# Designing a minibinder against a DUF6883 domain

An arginine on a surface loop is the most distinctive residue of this site on a DUF6883 domain-containing protein from Comamonadaceae. Beside it lie a helix bearing a tyrosine and several strands. The binder is a 63-residue miniprotein. All structures and binding effects described here are computed, and none is measured.

Target sequence: MKPAPLPKERHIEKSKLVEYLLHPVNSRGKLGHFSRYGFNQGNWEALRDSLLRHAQENLVSAVVASQYGTKYIVTGALNTPSGRKPSPVVTAVWQQDTGETGVRFITAYPT

Starting binder: METRYVKASFGMYLRLDEDGNAWELLPPGIPPFKVEESITFETLLAEGYTEITKEEAERARYQ

Co-folded model of the target and the binder:
Amino acid sequence: MKPAPLPKERHIEKSKLVEYLLHPVNSRGKLGHFSRYGFNQGNWEALRDSLLRHAQENLVSAVVASQYGTKYIVTGALNTPSGRKPSPVVTAVWQQDTGETGVRFITAYPT
Amino acid sequence: METRYVKASFGMYLRLDEDGNAWELLPPGIPPFKVEESITFETLLAEGYTEITKEEAERARYQ
């Protein structure tokens, strides 16, 4: 049985990138992985675009439903500004809140 | 042997185990991701985390 596809309406809040994943303290080490491949707070839009492309090009690997909504887990290669090969494999978590048609970005981590 | 749970305002939820490892809680079925070693509860509070209950942490995995 295949997981449901990721909804096409996708939003990534700027603060999730600038104040979390690309933040020197709040990222709790995740910045090290993203910065190695050319991402930083100054080019946060490149990470946004790469994560959106990641969601478009990779299949949902797991779906978790609850009374609060549905989480979608997407794992696959992430395009990066560095051009380093092989491309890093990243797992991203997206949330569709109850009553909404789209998904919002929650987190991403190296796999 | 006391497991504790904390959250950050930017949406990260952590489990602090008895050995001082901090694990980011992820959706059910996905193993937690280790984000710190040898960290104390007091240090996490000083960095702006707030303590939450185990029940709150588990609920957050589904939100």

Each mutant is built on and compared with the reference, the best design so far, beginning with the starting binder. Swapped residues always belong to the binder, and a swap is carried forward only when its mutant becomes the reference.

## The binder's loops and tail

Problem: Gln63, at the binder's tip, rests against the target's Tyr68 and makes a backbone hydrogen bond with its Lys71. Would lysine in place of Gln63 be considered an affinity-maturing change?

Solution: No, it erodes predicted affinity, and the mutant has no reliable pose. A positive charge may be unwelcome so near the target's Lys71.

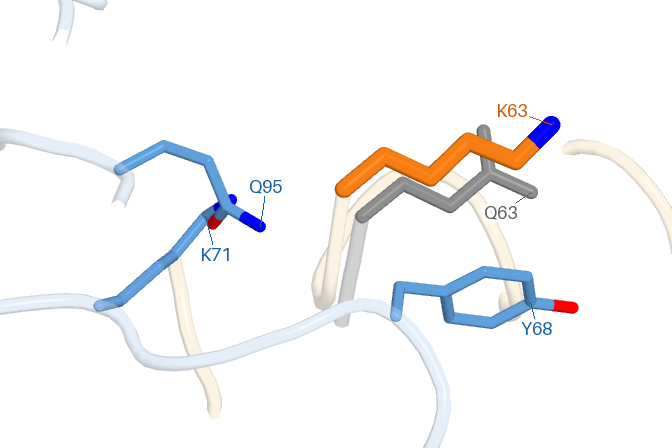
Lysine in place of Gln63, with the old side chain gray, the new one orange and the target's Tyr68, Lys71 and Gln95 blue. Dashes in these pictures mark polar contacts in a single prediction; a bond that most other predictions lack is treated as absent in the text.

Problem: Loop residue Ile30 leans on Ile73 in a target strand. Would tryptophan in place of Ile30 be a step backward?

Solution: Yes, predicted binding worsens. The binder's placement becomes uncertain, perhaps because a broad ring fits poorly where a compact aliphatic group sat.

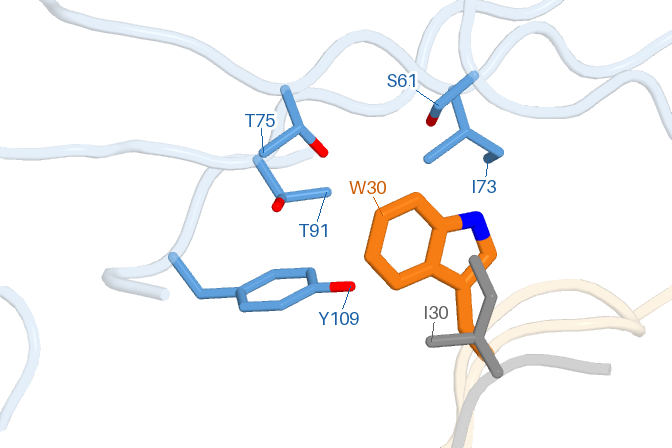
Tryptophan in place of Ile30, overlaid on the earlier pose, near the target's Ile73, Thr75 and Tyr109.

Problem: Pro28, in the same loop, touches the target's Val64. Does alanine in place of Pro28 impair binding?

Solution: Yes, modelled binding is impaired, and no clear pose emerges. The proline ring probably both shapes the loop and supplies a nonpolar surface for the valine.

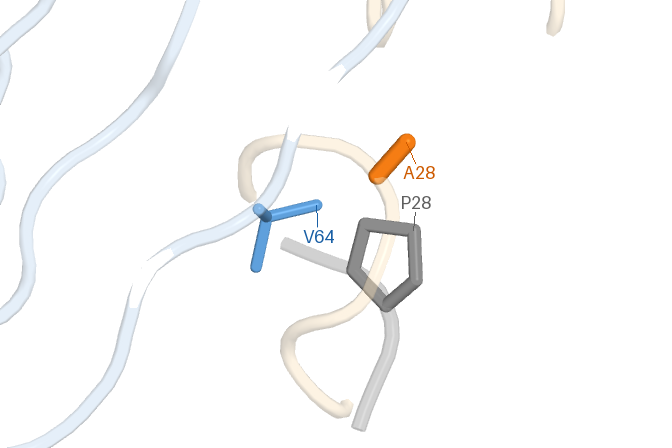
Alanine in place of Pro28, beside the target's Val64.

Problem: Loop residue Ile39 only grazes the target's Arg28. State how tyrosine in place of Ile39 alters the interaction.

Solution: The predicted interaction is diminished, with no dependable pose. So slight a contact explains little, though the larger ring might crowd the arginine.

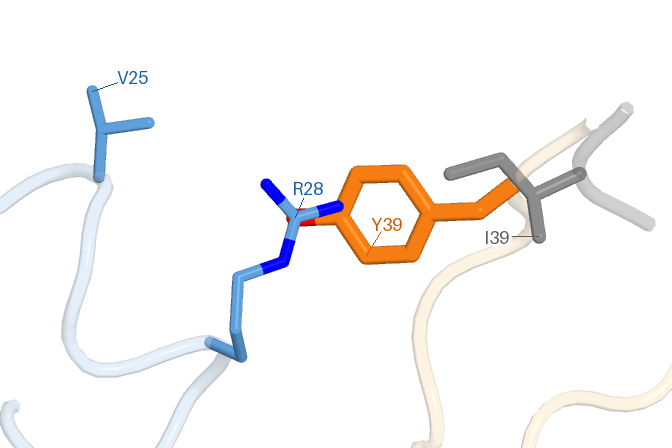
Tyrosine in place of Ile39, overlaid on the earlier pose, near the target's Val25 and Arg28.

Problem: Arg61, in the binder's second helix, just brushes the target's Lys71. Would isoleucine in place of Arg61 mature affinity?

Solution: No, computed affinity falls and the docking is uncertain. The contacts offer no explanation, but isoleucine branches close to the backbone, which may suit this helix poorly.

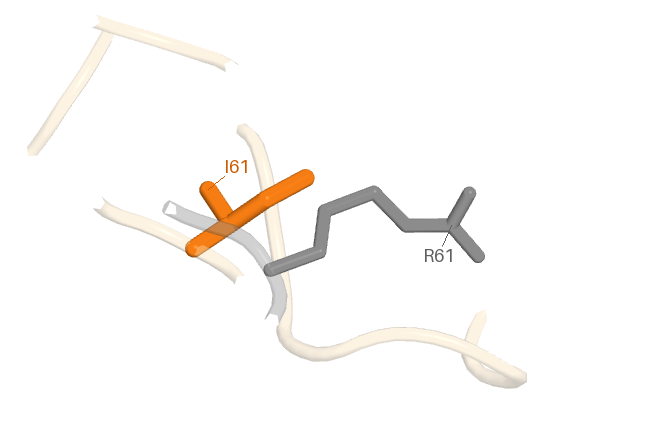
Isoleucine in place of Arg61, with no target residue close enough to draw.

## Aromatic contacts and the interface rim

Problem: Binder Phe10 lies against the target's Tyr20 and Asn26, Pro27 against its Lys71, Ile73 and Val93, and Phe33 against its Pro110. Would tryptophan in place of Phe10, alanine in place of Pro27 and methionine in place of Phe33 together be a step backward?

Solution: No, they are a predicted step forward, and this mutant becomes the reference. Trp10 keeps the same partners, Ala27 retains only the target's Lys71, and Met33 meets its Tyr109.

Elsewhere, binder Glu37 takes over from Glu36 in the salt bridge to the target's Arg28, and binder Ile39 settles against that arginine. Binder Tyr62 gains contact with the target's Tyr68 but loses a backbone hydrogen bond to its Ser66. Tryptophan's wider face may cover its partners better, but no single swap can be credited.

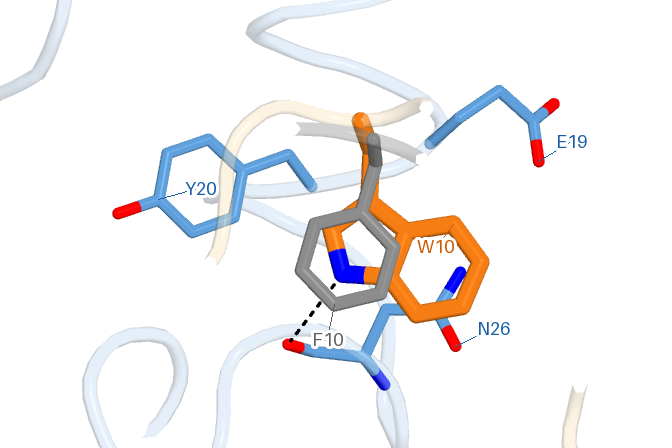
Tryptophan in place of Phe10, with the target's Glu19, Tyr20 and Asn26.

Problem: Glu36, on the binder's fourth strand, now has no lasting target contact. Does aspartate in place of Glu36 impair binding?

Solution: No, predicted binding is left about intact, and the reference stays. Aspartate finds no steady partner either, so shortening an idle acid seems to matter little.

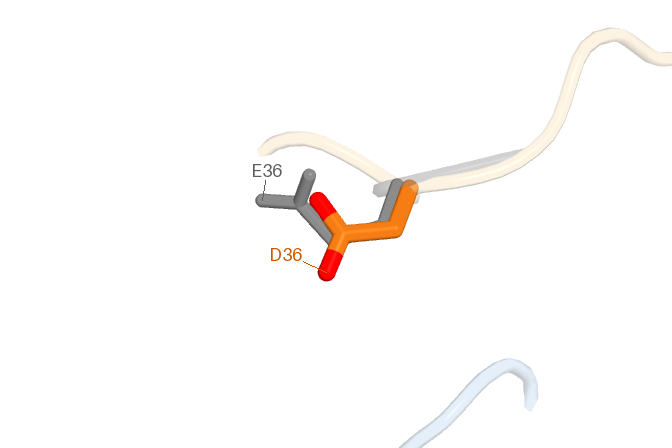
Aspartate in place of Glu36, with no target residue within drawing range.

Problem: Binder Trp10 touches the target's Tyr20 and Asn26, Ala27 touches its Lys71, and Arg61 grazes that lysine. State how tyrosine in place of Trp10, proline in place of Ala27 and methionine in place of Arg61 jointly alter the interaction.

Solution: The modelled interaction is greatly diminished, and the pose is unresolved. The smaller ring at position 10 could contribute, but the three effects cannot be separated.

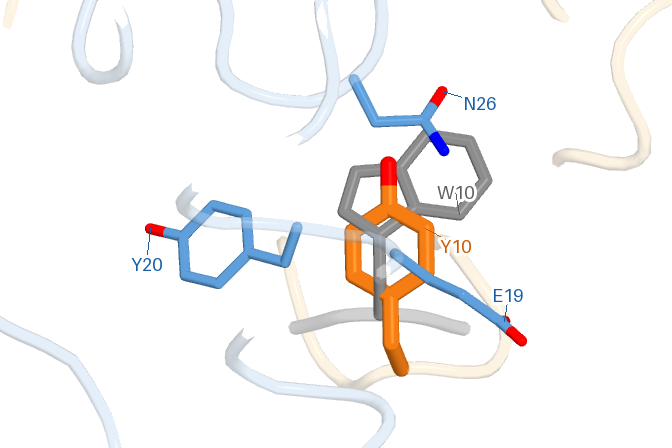
Tyrosine in place of Trp10, with the target's Glu19, Tyr20 and Asn26.

Problem: Ala60, in the second helix, makes no steady contact with the target. Would glutamate in place of Ala60 be an affinity-maturing change?

Solution: No, it lowers expected affinity. The glutamate gains no partner, while binder Ala27 leaves the target's Lys71 and binder Tyr62 leaves its Ser66 and Tyr68. The effect looks indirect, possibly a shift of the helix.

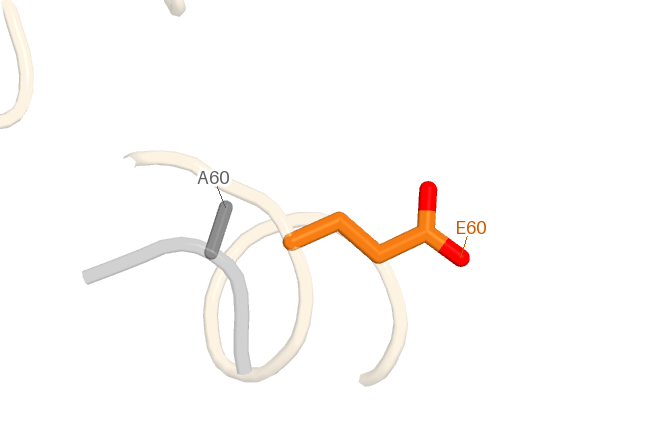
Glutamate in place of Ala60, with no target residue near enough to show.

## Around the target's Arg28 and Tyr20

Problem: Loop residue Glu37 forms a salt bridge with the target's Arg28. Would serine in place of Glu37 be a step backward?

Solution: No, it is a large predicted step forward and gives the new reference. Serine has no steady target contact, but binder Glu36 returns to lie against the arginine and pair with its charge, while binder Ile39 lets go. The neighbouring glutamates may have been competing, with Glu36 offering the better geometry.

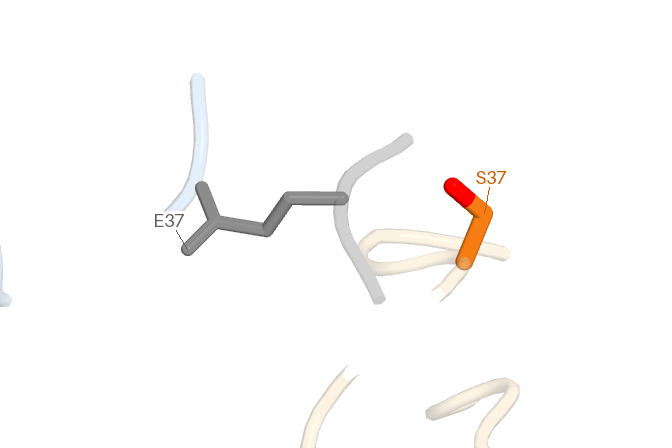
Serine in place of Glu37, with the old binder overlaid on the new pose and no target residue close enough to draw.

Problem: Glu24, on the third strand, hydrogen-bonds to the target's Tyr20 and forms a salt bridge with its Lys30. Does aspartate in place of Glu24 impair binding?

Solution: Yes, computed binding is severely impaired, with no trustworthy pose. Aspartate keeps the charge but is one carbon shorter, probably too short to serve both partners.

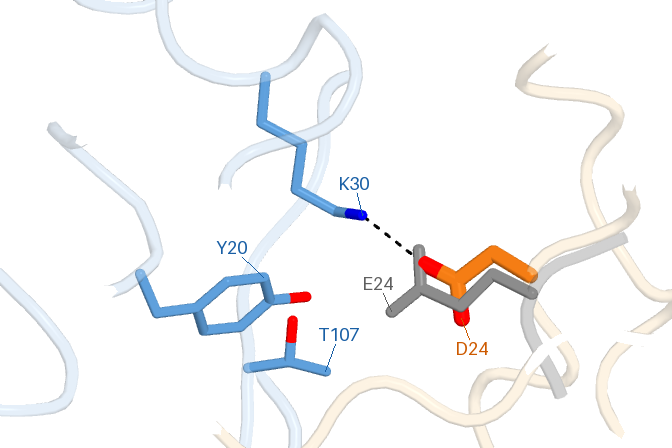
Aspartate in place of Glu24, with the target's Tyr20, Lys30 and Thr107.

Problem: Glu47, in the first helix, also forms a salt bridge with the target's Arg28. State how lysine in place of Glu47 alters the interaction.

Solution: The predicted interaction is sharply diminished, and the binder finds no definite position. Reversing the charge presumably turns attraction to the arginine into repulsion.

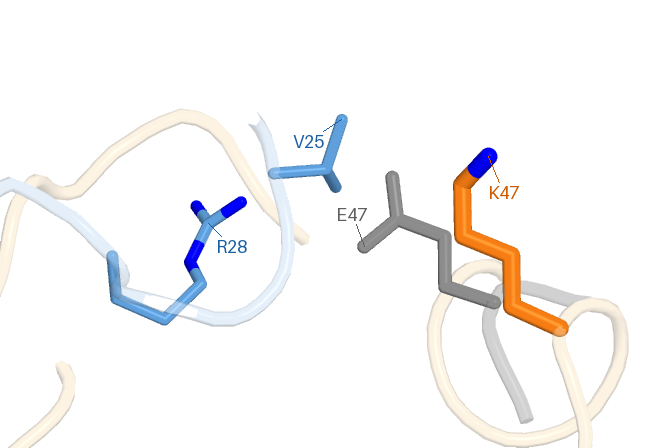
Lysine in place of Glu47, near the target's Val25 and Arg28.

Problem: Met12, on the second strand, nestles against the target's Tyr20 and Arg28. Would phenylalanine in place of Met12 mature affinity?

Solution: No, modelled affinity drops steeply and the pose becomes unreliable. Flexible methionine can likely bend into a space that a rigid ring cannot.

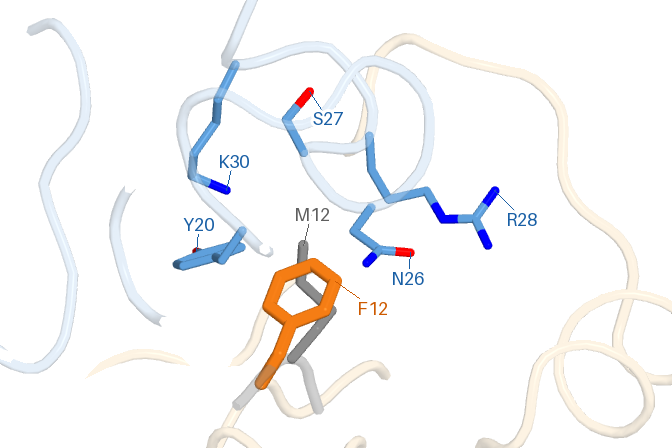
Phenylalanine in place of Met12, among the target's Tyr20, Asn26, Arg28 and Lys30.

Problem: Loop residue Tyr49 lightly touches the target's Asn26 and Arg28. Would glutamate in place of Tyr49 be a step backward?

Solution: Yes, predicted binding worsens greatly, leaving no convincing pose. An acid near an arginine is evidently no guarantee of a gain. The ring may support the binder's own fold, a role its faint target contacts would not reveal.

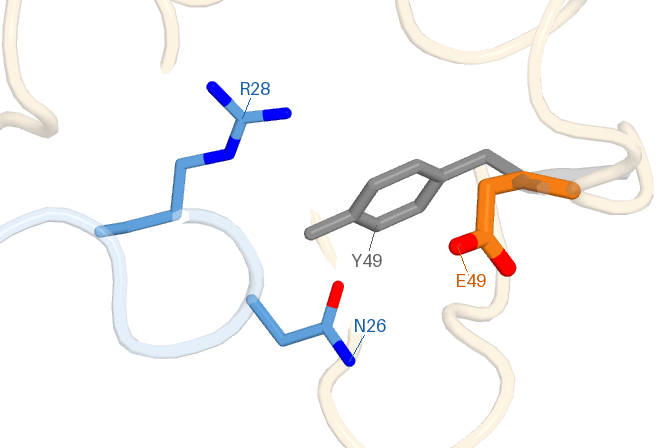
Glutamate in place of Tyr49, overlaid on the earlier pose, near the target's Asn26 and Arg28.

## The binder's contact loops and helices

Problem: Binder Pro28 touches the target's Val64, Glu47 pairs with its Arg28, and Arg61 skims its Lys71. Do leucine in place of Pro28, lysine in place of Glu47 and glycine in place of Arg61 together impair binding?

Solution: Yes, expected binding is badly impaired, and no firm pose remains. Lys47 alone already causes a large predicted loss, so this says little about the other two swaps.

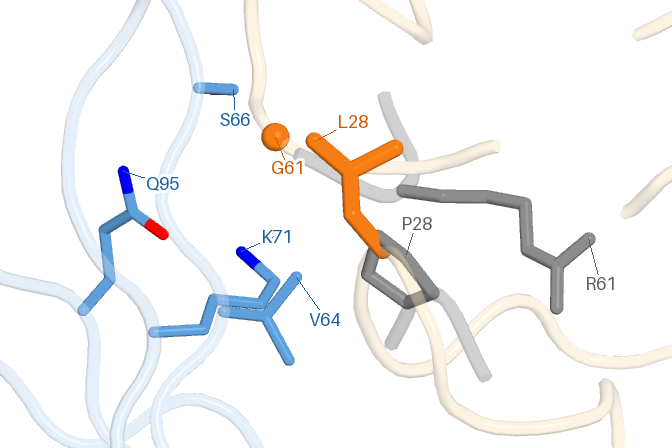
Leucine in place of Pro28 and glycine in place of Arg61, with the target's Val64, Ser66, Lys71 and Gln95.

Problem: Trp10 sits in a binder loop against the target's Tyr20 and Asn26. State how isoleucine in place of Trp10 alters the interaction.

Solution: The computed interaction is much diminished, with an uncertain pose. A small branched side chain probably cannot replace the broad, flat surface of tryptophan.

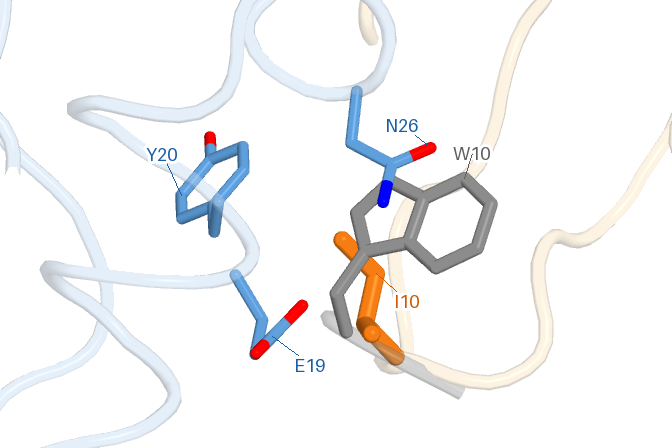
Isoleucine in place of Trp10, with the target's Glu19, Tyr20 and Asn26.

Problem: Arg61 still makes only glancing contact with the target's Lys71. Would leucine in place of Arg61 be an affinity-maturing change?

Solution: Yes, it matures predicted affinity, and this mutant becomes the reference. The Leu61 backbone hydrogen-bonds to the target's Lys71, and binder Ala27 moves from that lysine to the target's Val93. Losing the positive charge is unlikely to be the whole story, since isoleucine fared worse on the starting binder. Leucine's greater ease in a helix may help position the backbone.

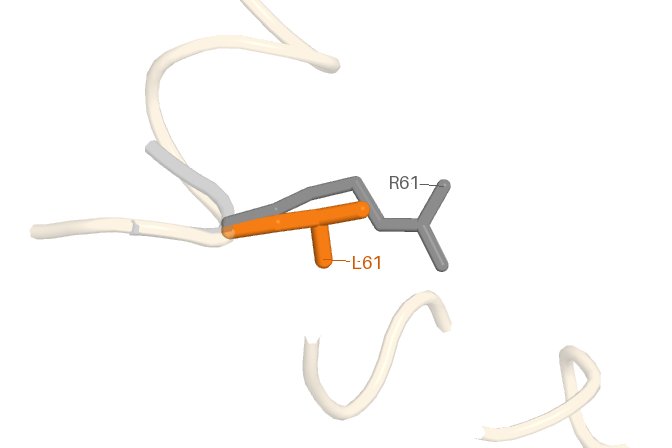
Leucine in place of Arg61, with no target residue close enough to show.

Problem: Ile30 now only brushes the target's Tyr109. Would tyrosine in place of Ile30 be a step backward?

Solution: Yes, modelled binding worsens greatly, even though the tyrosine hydrogen-bonds to the target's Ser61 and lies against its Ala62 and Ile73. These contacts do not explain the loss. As with tryptophan, a large ring may distort the loop.

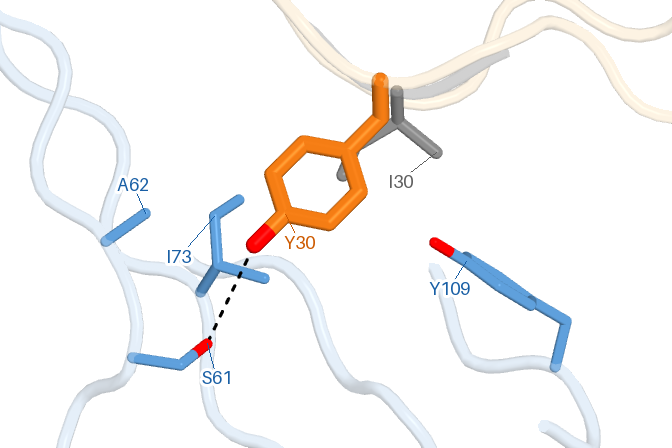
Tyrosine in place of Ile30, with the target's Ser61, Ala62, Ile73 and Tyr109.

## The whole interface

The best design carries Trp10, Ala27, Met33, Ser37 and Leu61. Its predicted binding is far better than that of the starting binder, and its interface is modelled with confidence.

Final binder: METRYVKASWGMYLRLDEDGNAWELLAPGIPPMKVESSITFETLLAEGYTEITKEEAERALYQ

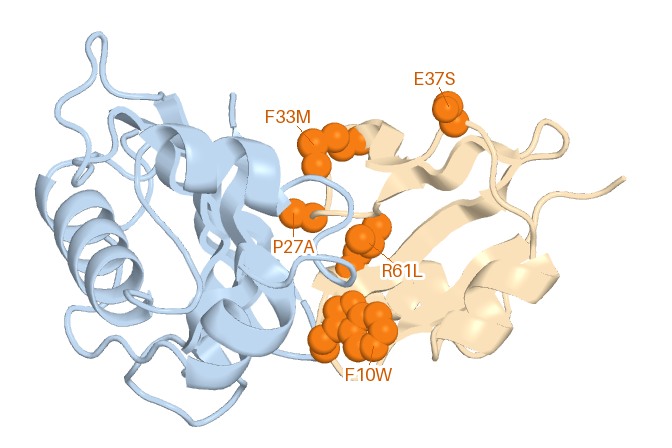
The final complex, with the target pale blue, the binder pale orange and the side chains that differ from the start as orange spheres.

Around the target's Arg28, the predictions favor a mix of acids and nonpolar packing. Binder Glu36 and Glu47 supply salt bridges, Tyr49 a hydrogen bond, and Met12 and Val35 the packing, with a neutral serine at position 37. The target's Tyr20 is best served by a broad ring at binder position 10, flexible methionine at 12 and full-length glutamate at 24, which also reaches the target's Lys30.

Along the target's strands, the models favor modest nonpolar side chains: binder Leu26 and Met33 on Tyr109, Ala27 on Val93, and Pro28 on Val64. In the binder's tail, Arg59, Tyr62 and Gln63 gather around the target's Tyr68. Backbone hydrogen bonds link binder Leu61, Tyr62 and Gln63 to the target's Lys71, Gln95 and Arg104, respectively.

The predictions argue against large rings at binder positions 12, 30 and 39, lysine at 47 or 63, and glutamate at 37, 49 or 60. They also disfavor a shorter acid at 24, alanine at 28, and isoleucine at 10 or 61.